Mutational analysis of a minibinder against probable cutinase 5

The target was probable cutinase 5 from Aspergillus terreus. Its binding site was a largely hydrophobic surface of loops and short helical segments, with exposed backbone groups available for hydrogen bonding.

Target sequence: NPIPAPELEARQIINANDLENGVCKPVVLIFARGSTELGNMGAIAGMPTCNALKLALGSQNVACQGVGGAYTASLIPNFLPANTNQASIREATGVFEMAHTRCPNSQIVAGGYSQGSAVMDNTIQDLPDVIKNKVKGVVLFGFTRNLQDLGRIPNYPKEQTKVICAVGDLVCVGTLIITPAHLTYTLNAPEAAQFLASMVSV

Starting binder, 91 residues: TIIELLLSLGGGNWTKEEQKIFYAAMAKQMIKELKTEEFSLKQLKEILKRFKKFAKQNADLSPELAEKYLKEAKEVIKKLAKEQGEDIDVD

Computed backbone of the complex, before any changes:
């Protein structure tokens, strides 16, 4: 049976599959969603950042791809030392590799929210230089490793990294206490997109 | 779903009862994941350590709920570790 139009629209709001569908554009955004978010982009920060970046650079210049697959956005992996699990990190690495191989002339930008910020932190710090050098900017919302990694991604330029931690978001100071602030990052999507746009040329 | 629960809570100022409901929902989901996903012994020990911290951070909100869910998590973790050949000290 065909999927009803409202349900199809909701799936499109939380999913972005441009790389998987073979779409290459001058800028590719790879995004990892927060724990318990649906789809592969999520509604709180991922899709809003994709949409804001398209507004800033022109939709013809931006492709968006969420980290899905083996990154299931479960809660328990937040309790592991890396604040996520190895399957999630491998999945994200695969998405960066796909961008590199399928879209070799594209500039890559990335983002992560909540657990997704740990996925991106762990993934990007260990990318091979040939791929890492194409990652021109990274935004981290509600950065779960903000304390351990001193507000940056190890082995990645700090000036190409933006950490957005809302006032009162206790996740950013090493707790698992969720406050309303942790849920407000849709409001920061324009700020995030402006940063990412400033790191690329189109 | 935890995000739907969060969005249904009162805006701006969560009541103590709303915070308890959210804490319980998070704890229940994590315990479900413990039962349905696979973890190594090293991972189970790390999860136990963080569950204790999670319970401690929420003890002022509800010592009863924190104690309840920590006890449930300890029981599950001890069983899983024993199935992998180790009696871990959960206390």
């Amino acid at each position: 049976n065909p999927i009803p139009a409202p349900e199809l629209e909701a799936r499109q709001i939380i999913n972005a599959n441009d790389l998987e569908n073979g779409v290459c554009k001058p800028v590719v955004l790879i995004f990892a969603r927060g724990s318990t978010e649906l789809g592969n982009m999520g509604a709180i920060a991922g899709m809003p950042t994709c949409n804001a970046l398209k507004l800033a650079l022109g939709s013809q210049n931006v492709a968006c791809q969420g980290v899905g697959g083996a990154y299931t956005a479960s809660l328990i992996p937040n309790f592991l030392p890396a604040n996520t699990n190895q399957a999630s990190i491998r999945e994200a690495t695969g998405v960066f590799e796909m961008a590199h191989t399928r879209c070799p002339n594209s500039q890559i930008v990335a983002g992560g929210y909540s657990q997704g910020s740990a996925v991106m932190d762990n993934t990007i710090q260990d990318l091979p230089d040939v791929i890492k050098n194409k990652v021109k900017g990274v935004v981290l919302f509600g950065f779960t490793r903000n304390l351990q990694d001193l507000g940056r991604i190890p082995n990645y330029p700090k000036e190409q990294t933006k950490v957005i931690c809302a006032v009162g978001d206790l996740v950013c100071v090493g707790t698992l206490i969720i406050t309303p602030a942790h849920l407000t990052y849709t409001l920061n999507a324009p700020e995030a997109a402006q940063f990412l746009a400033s790191m690329v040329s189109v | 779903t935890i995000i739907e629960l969060l969005l249904s809570l009162g805006g701006g100022n969560w009541t103590k009862e709303e915070q308890k409901i959210f804490y319980a929902a998070m704890a229940k989901q994590m315990i479900k994941e413990l039962k349905t996903e696979e973890f190594s012994l090293k991972q189970l020990k790390e999860i136990l350590k963080r569950f204790k911290k999670f319970a401690k951070q929420n003890a002022d909100l509800s010592p009863e709920l924190a104690e309840k869910y920590l006890k449930e998590a300890k029981e599950v973790i001890k069983k899983l570790a024993k199935e992998q050949g180790e009696d871990i000290d959960v206390d």

All structures and binding effects described here were computed, not measured.

Binder helix 1 lay against target T36, E37 and L183, and the following loop against I178–P180. Helices 2 and 3 covered target S74–P81 and T175–I178. Each trial mutated the running best, initially the starting binder.

Trial 1. The mutations were I3→M, E33→D and Q43→E. I3 had touched target T36 and E37, Q43 had touched L80, and E33 had hydrogen-bonded to the L75 and I76 backbone. After these mutations, the binder showed a slight predicted gain in affinity and became the running best. M3 and E43 kept their predecessors' partners, while the shorter D33 retained the hydrogen bonds with less packing. The contacts did not explain the gain.

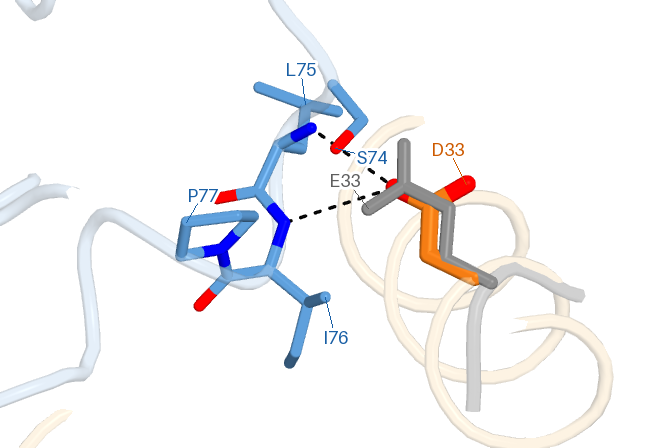
E33→D beside target S74–P77, with the old side chain gray, the new one orange and target residues blue. Dashes in these pictures mark polar contacts in a single prediction; a bond that most other predictions lack is treated as absent in the text.

Trial 2. N13→K altered a loop residue without steady target contact, while R50→K and Q57→E altered helix 3 residues touching target F79 and T175/I177, respectively. Against the target, this variant was predicted to perform better and was carried forward. K50 additionally reached target L176, and E57 hydrogen-bonded to that residue's backbone. Binder K53 also engaged target L176 and the G174 backbone. Firmer anchoring of this target loop plausibly accounted for the gain.

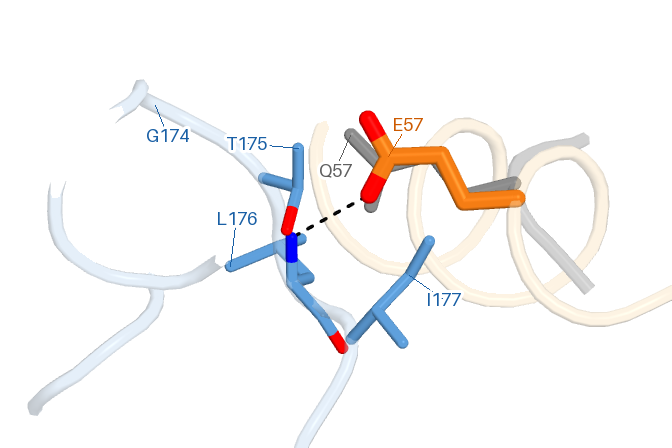
Q57→E beside target G174–I177.

Trial 3. M30→A, D33→E and E46→D were combined. M30 had rested on target L75, I76 and F79, D33 had held the L75/I76 backbone, and E46 had touched P81. With these mutations, the modelled complex seemed about as tightly bound, and the running best stood. A30 reached only target F79, E33 regained S74 and L75 packing, and D46 kept P81. The longer glutamate may have offset the lost methionine surface.

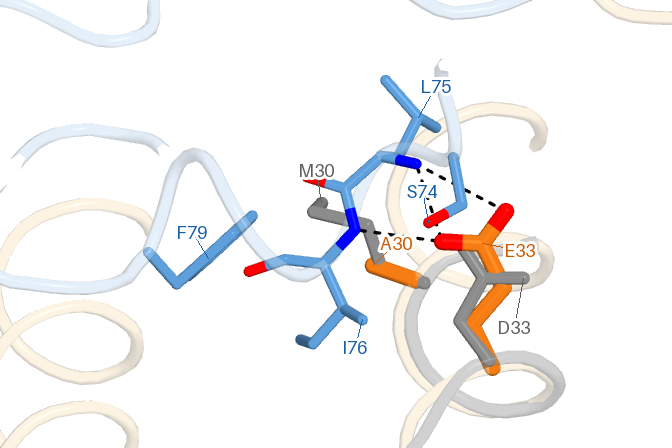
D33→E and M30→A beside target S74, L75, I76 and F79.

Trial 4. The changes were T1→S, L9→F and F54→Y; only F54 had steady partners, target F79 and L176. The predicted hold on the target was neither tighter nor looser, and the variant was set aside. S1 and F9 made no steady contact, while Y54 kept the same partners, suggesting that either aromatic ring served.

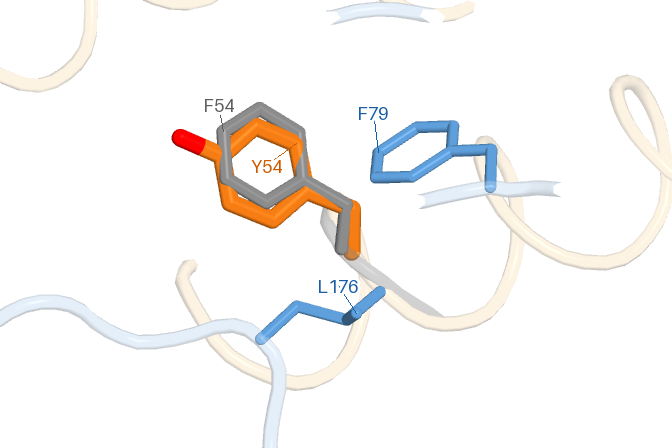
F54→Y beside target F79 and L176.

Trial 5. L6→W, F54→W and E57→Y replaced residues contacting target L183, F79/L176 and T175–I177, respectively. Introduced into the running best, they produced a predicted loss in binding and were dropped. W6 added target I44, but W54 lost L176, Y57 lacked the backbone hydrogen bond, and binder K53 disengaged. The larger rings probably disturbed the fit against the target's G174–I177 loop.

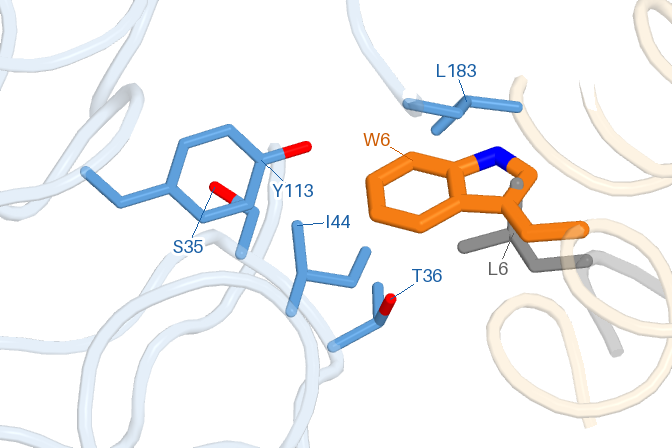
L6→W beside target S35, T36, I44, Y113 and L183.

Trial 6. L9→F and F54→Y were combined with E83→D in helix 4. Again, only F54 had steadily touched the target, at F79 and L176. Carrying these mutations, the binder was expected to bind like the running best, which was retained. Y54 preserved the ring's packing, and F9 and D83 formed no steady contacts, consistent with little effect.

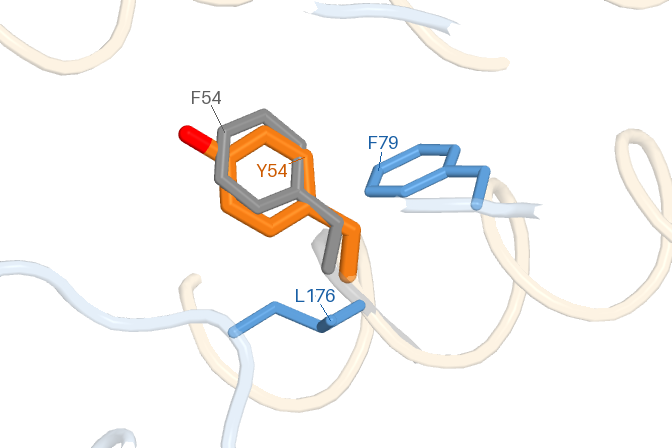
F54→Y with target F79 and L176.

Trial 7. T1→S and I2→V altered the amino terminus, where T1 had no steady partner and I2 touched target T36. After these mutations, predicted affinity was at parity with the running best, and neither was kept. V2 touched target T36 and L75, and binder M3 reached I44, but these additions apparently mattered little.

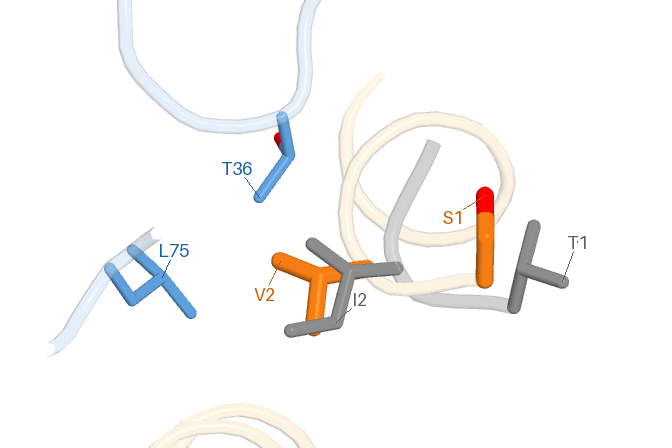
I2→V and T1→S beside target T36 and L75.

Trial 8. I2→V and L6→G shortened helix 1 residues that had touched target T36 and L183, respectively. Against the target, the variant was computed to perform better and became the running best. V2 shifted to target L75, and G6 only grazed L183. Binder M3 gained packing against target I44 and Y113, and its backbone hydrogen-bonded to T36. Although glycine usually destabilizes helices, removing the leucine may have let M3 settle closer. The neutral result with I2→V in trial 7 pointed toward L6→G, which was never tested alone.

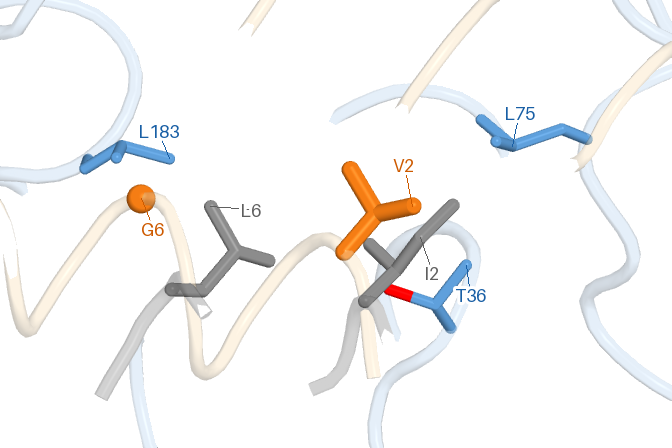
I2→V and L6→G beside target T36, L75 and L183.

Trial 9. I47→V, K50→R and F54→Y changed helix 3 residues lying against target I76/L80, F79 and F79/L176, respectively. With these mutations, the modelled complex seemed about as tightly bound, leaving the running best unchanged. V47 lost target L80, R50 added L176, and Y54 kept its partners. Small gains and losses may have cancelled.

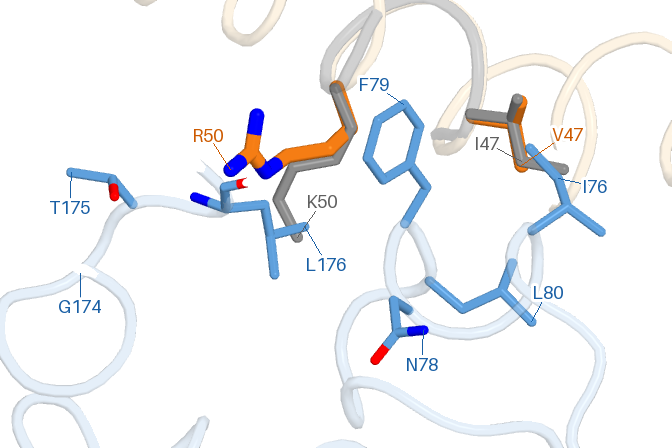
K50→R and I47→V near target I76, F79, L80 and L176.

Trial 10. The changes were L7→T and W14→F. L7 had touched target I44, and loop residue W14 had spanned T179, P180 and L183. The predicted hold on the target was looser, and the pair was discarded. T7 lost target I44 and only brushed L183, which F14 no longer reached. Reduced hydrophobic coverage probably outweighed new hydrogen bonds from binder T1 to target T36.

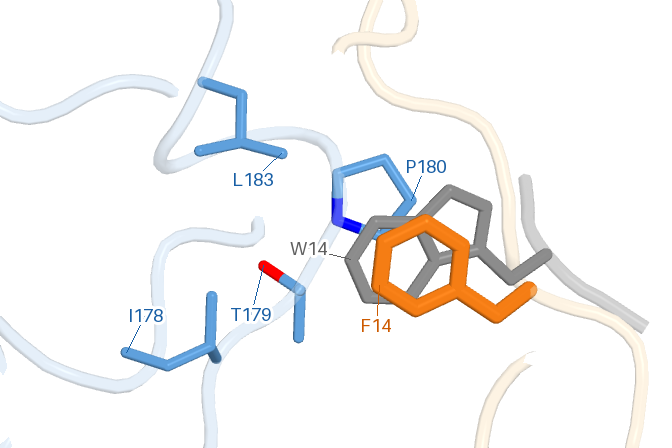
W14→F beside target I178–P180 and L183.

Trial 11. The mutations were M30→I, K50→M and K53→Y. M30 had contacted target L75, I76 and F79, K50 had touched F79, and K53 had engaged G174 and L176. Introduced into the running best, they produced a computed loss in binding and were not retained. All replacements kept those partners, and M50 added target L176, so local contacts did not explain the loss. Elsewhere, binder M3, W14 and F51 each lost some packing.

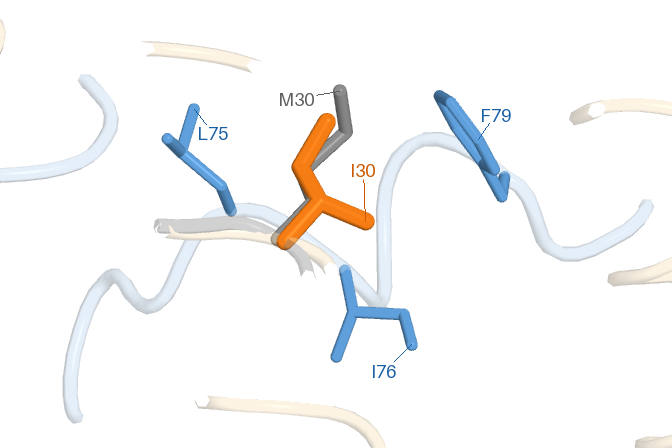
M30→I beside target L75, I76 and F79.

Trial 12. M30→W and K50→I replaced residues that both touched target F79, with M30 also covering L75 and I76. Carrying them, the binder was predicted to bind far worse, and the running best stood. No reliable bound arrangement emerged, so contacts could not be assigned. Tryptophan may have overfilled the space, although its effect was inseparable from that of replacing the lysine.

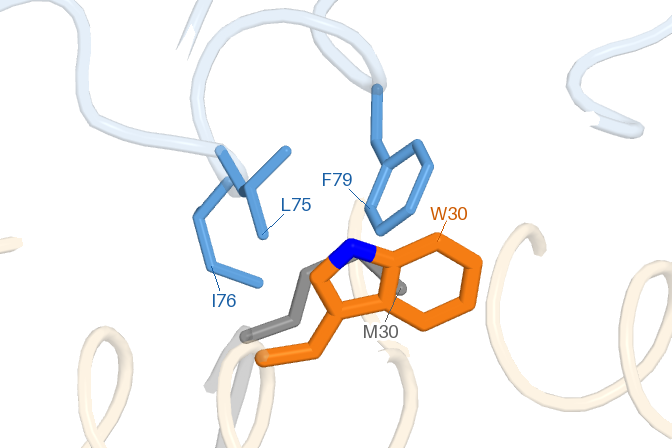
M30→W with target L75, I76 and F79.

Trial 13. T1→A, W14→Y and E43→L were combined. T1 had grazed target T36 and L38, W14 had covered T179, P180 and L183, and E43 had touched L80. After these mutations, the binder showed a predicted loss in affinity and was set aside. A1 remained peripheral and L43 added target P81, but Y14 kept only P180. As in trial 10, a smaller ring seemed a poor substitute for the broad indole.

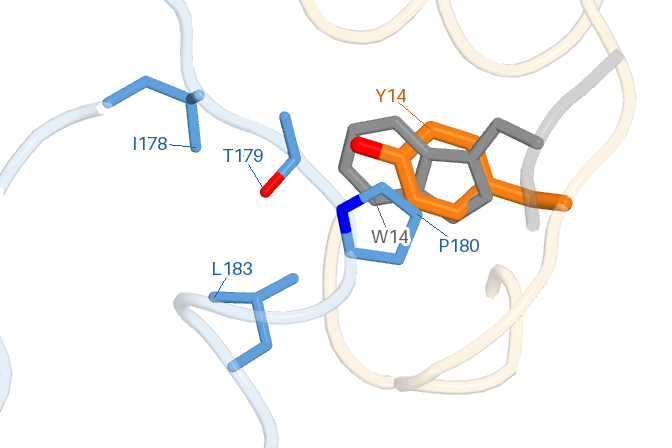
W14→Y beside target I178–P180 and L183.

Trial 14. The mutations were M3→I, D33→E and F54→Y. M3 had contacted target T36, E37, I44, Y113 and L183, D33 the L75/I76 backbone, and F54 both F79 and L176. Against the target, the variant was predicted to perform on par with the running best and was not adopted. I3 kept the backbone hydrogen bond but lost packing against target T36 and Y113. E33 added packing against target S74 and L75, perhaps compensating, and Y54 kept its partners.

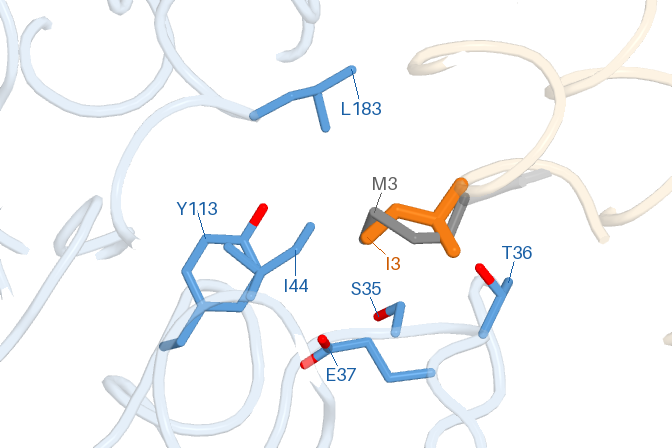
M3→I near target T36, E37, I44, Y113 and L183.

The best design overall came from trial 8 and carried I2→V, I3→M, L6→G, N13→K, E33→D, Q43→E, R50→K and Q57→E. It was predicted to bind far better than the starting binder, with a confidently modelled interface.

Final sequence: TVMELGLSLGGGKWTKEEQKIFYAAMAKQMIKDLKTEEFSLKELKEILKKFKKFAKENADLSPELAEKYLKEAKEVIKKLAKEQGEDIDVD

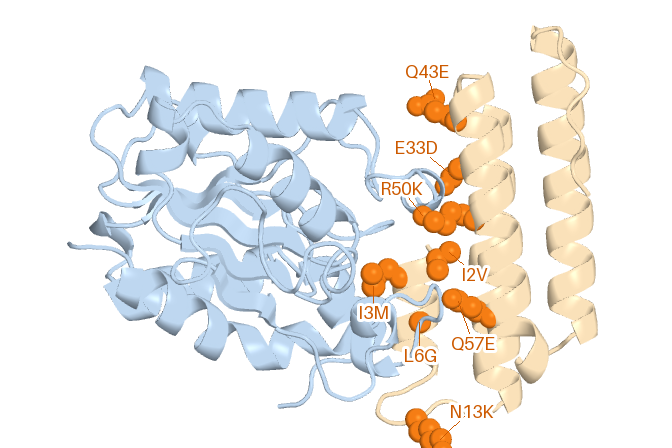
The final complex, with the target pale blue, the binder pale orange and side chains differing from the start as orange spheres.

Overall, the predictions favored hydrophobic coverage edged by hydrogen bonds to the target backbone. In helix 1, they favored methionine or isoleucine at position 3 near target I44 and L183, together with glycine at 6 and leucine at 7. Tryptophan at 14 best covered target T179, P180 and L183. Binder M30, I47, F51 and F54 enclosed the target's L75–L80 patch, with tyrosine tolerated at 54 and, in one combination, alanine at 30. Aspartate or glutamate at 33 held the target L75/I76 backbone, while binder K53 and E57 held that of G174 and L176.

The predictions disfavored variants with smaller rings at 14, larger aromatics at 6, 54 and 57 together, or isoleucine or tryptophan at 30 alongside a hydrophobic residue in place of lysine or arginine at 50. Because mutations were tested in groups, these position-specific preferences remained inferences.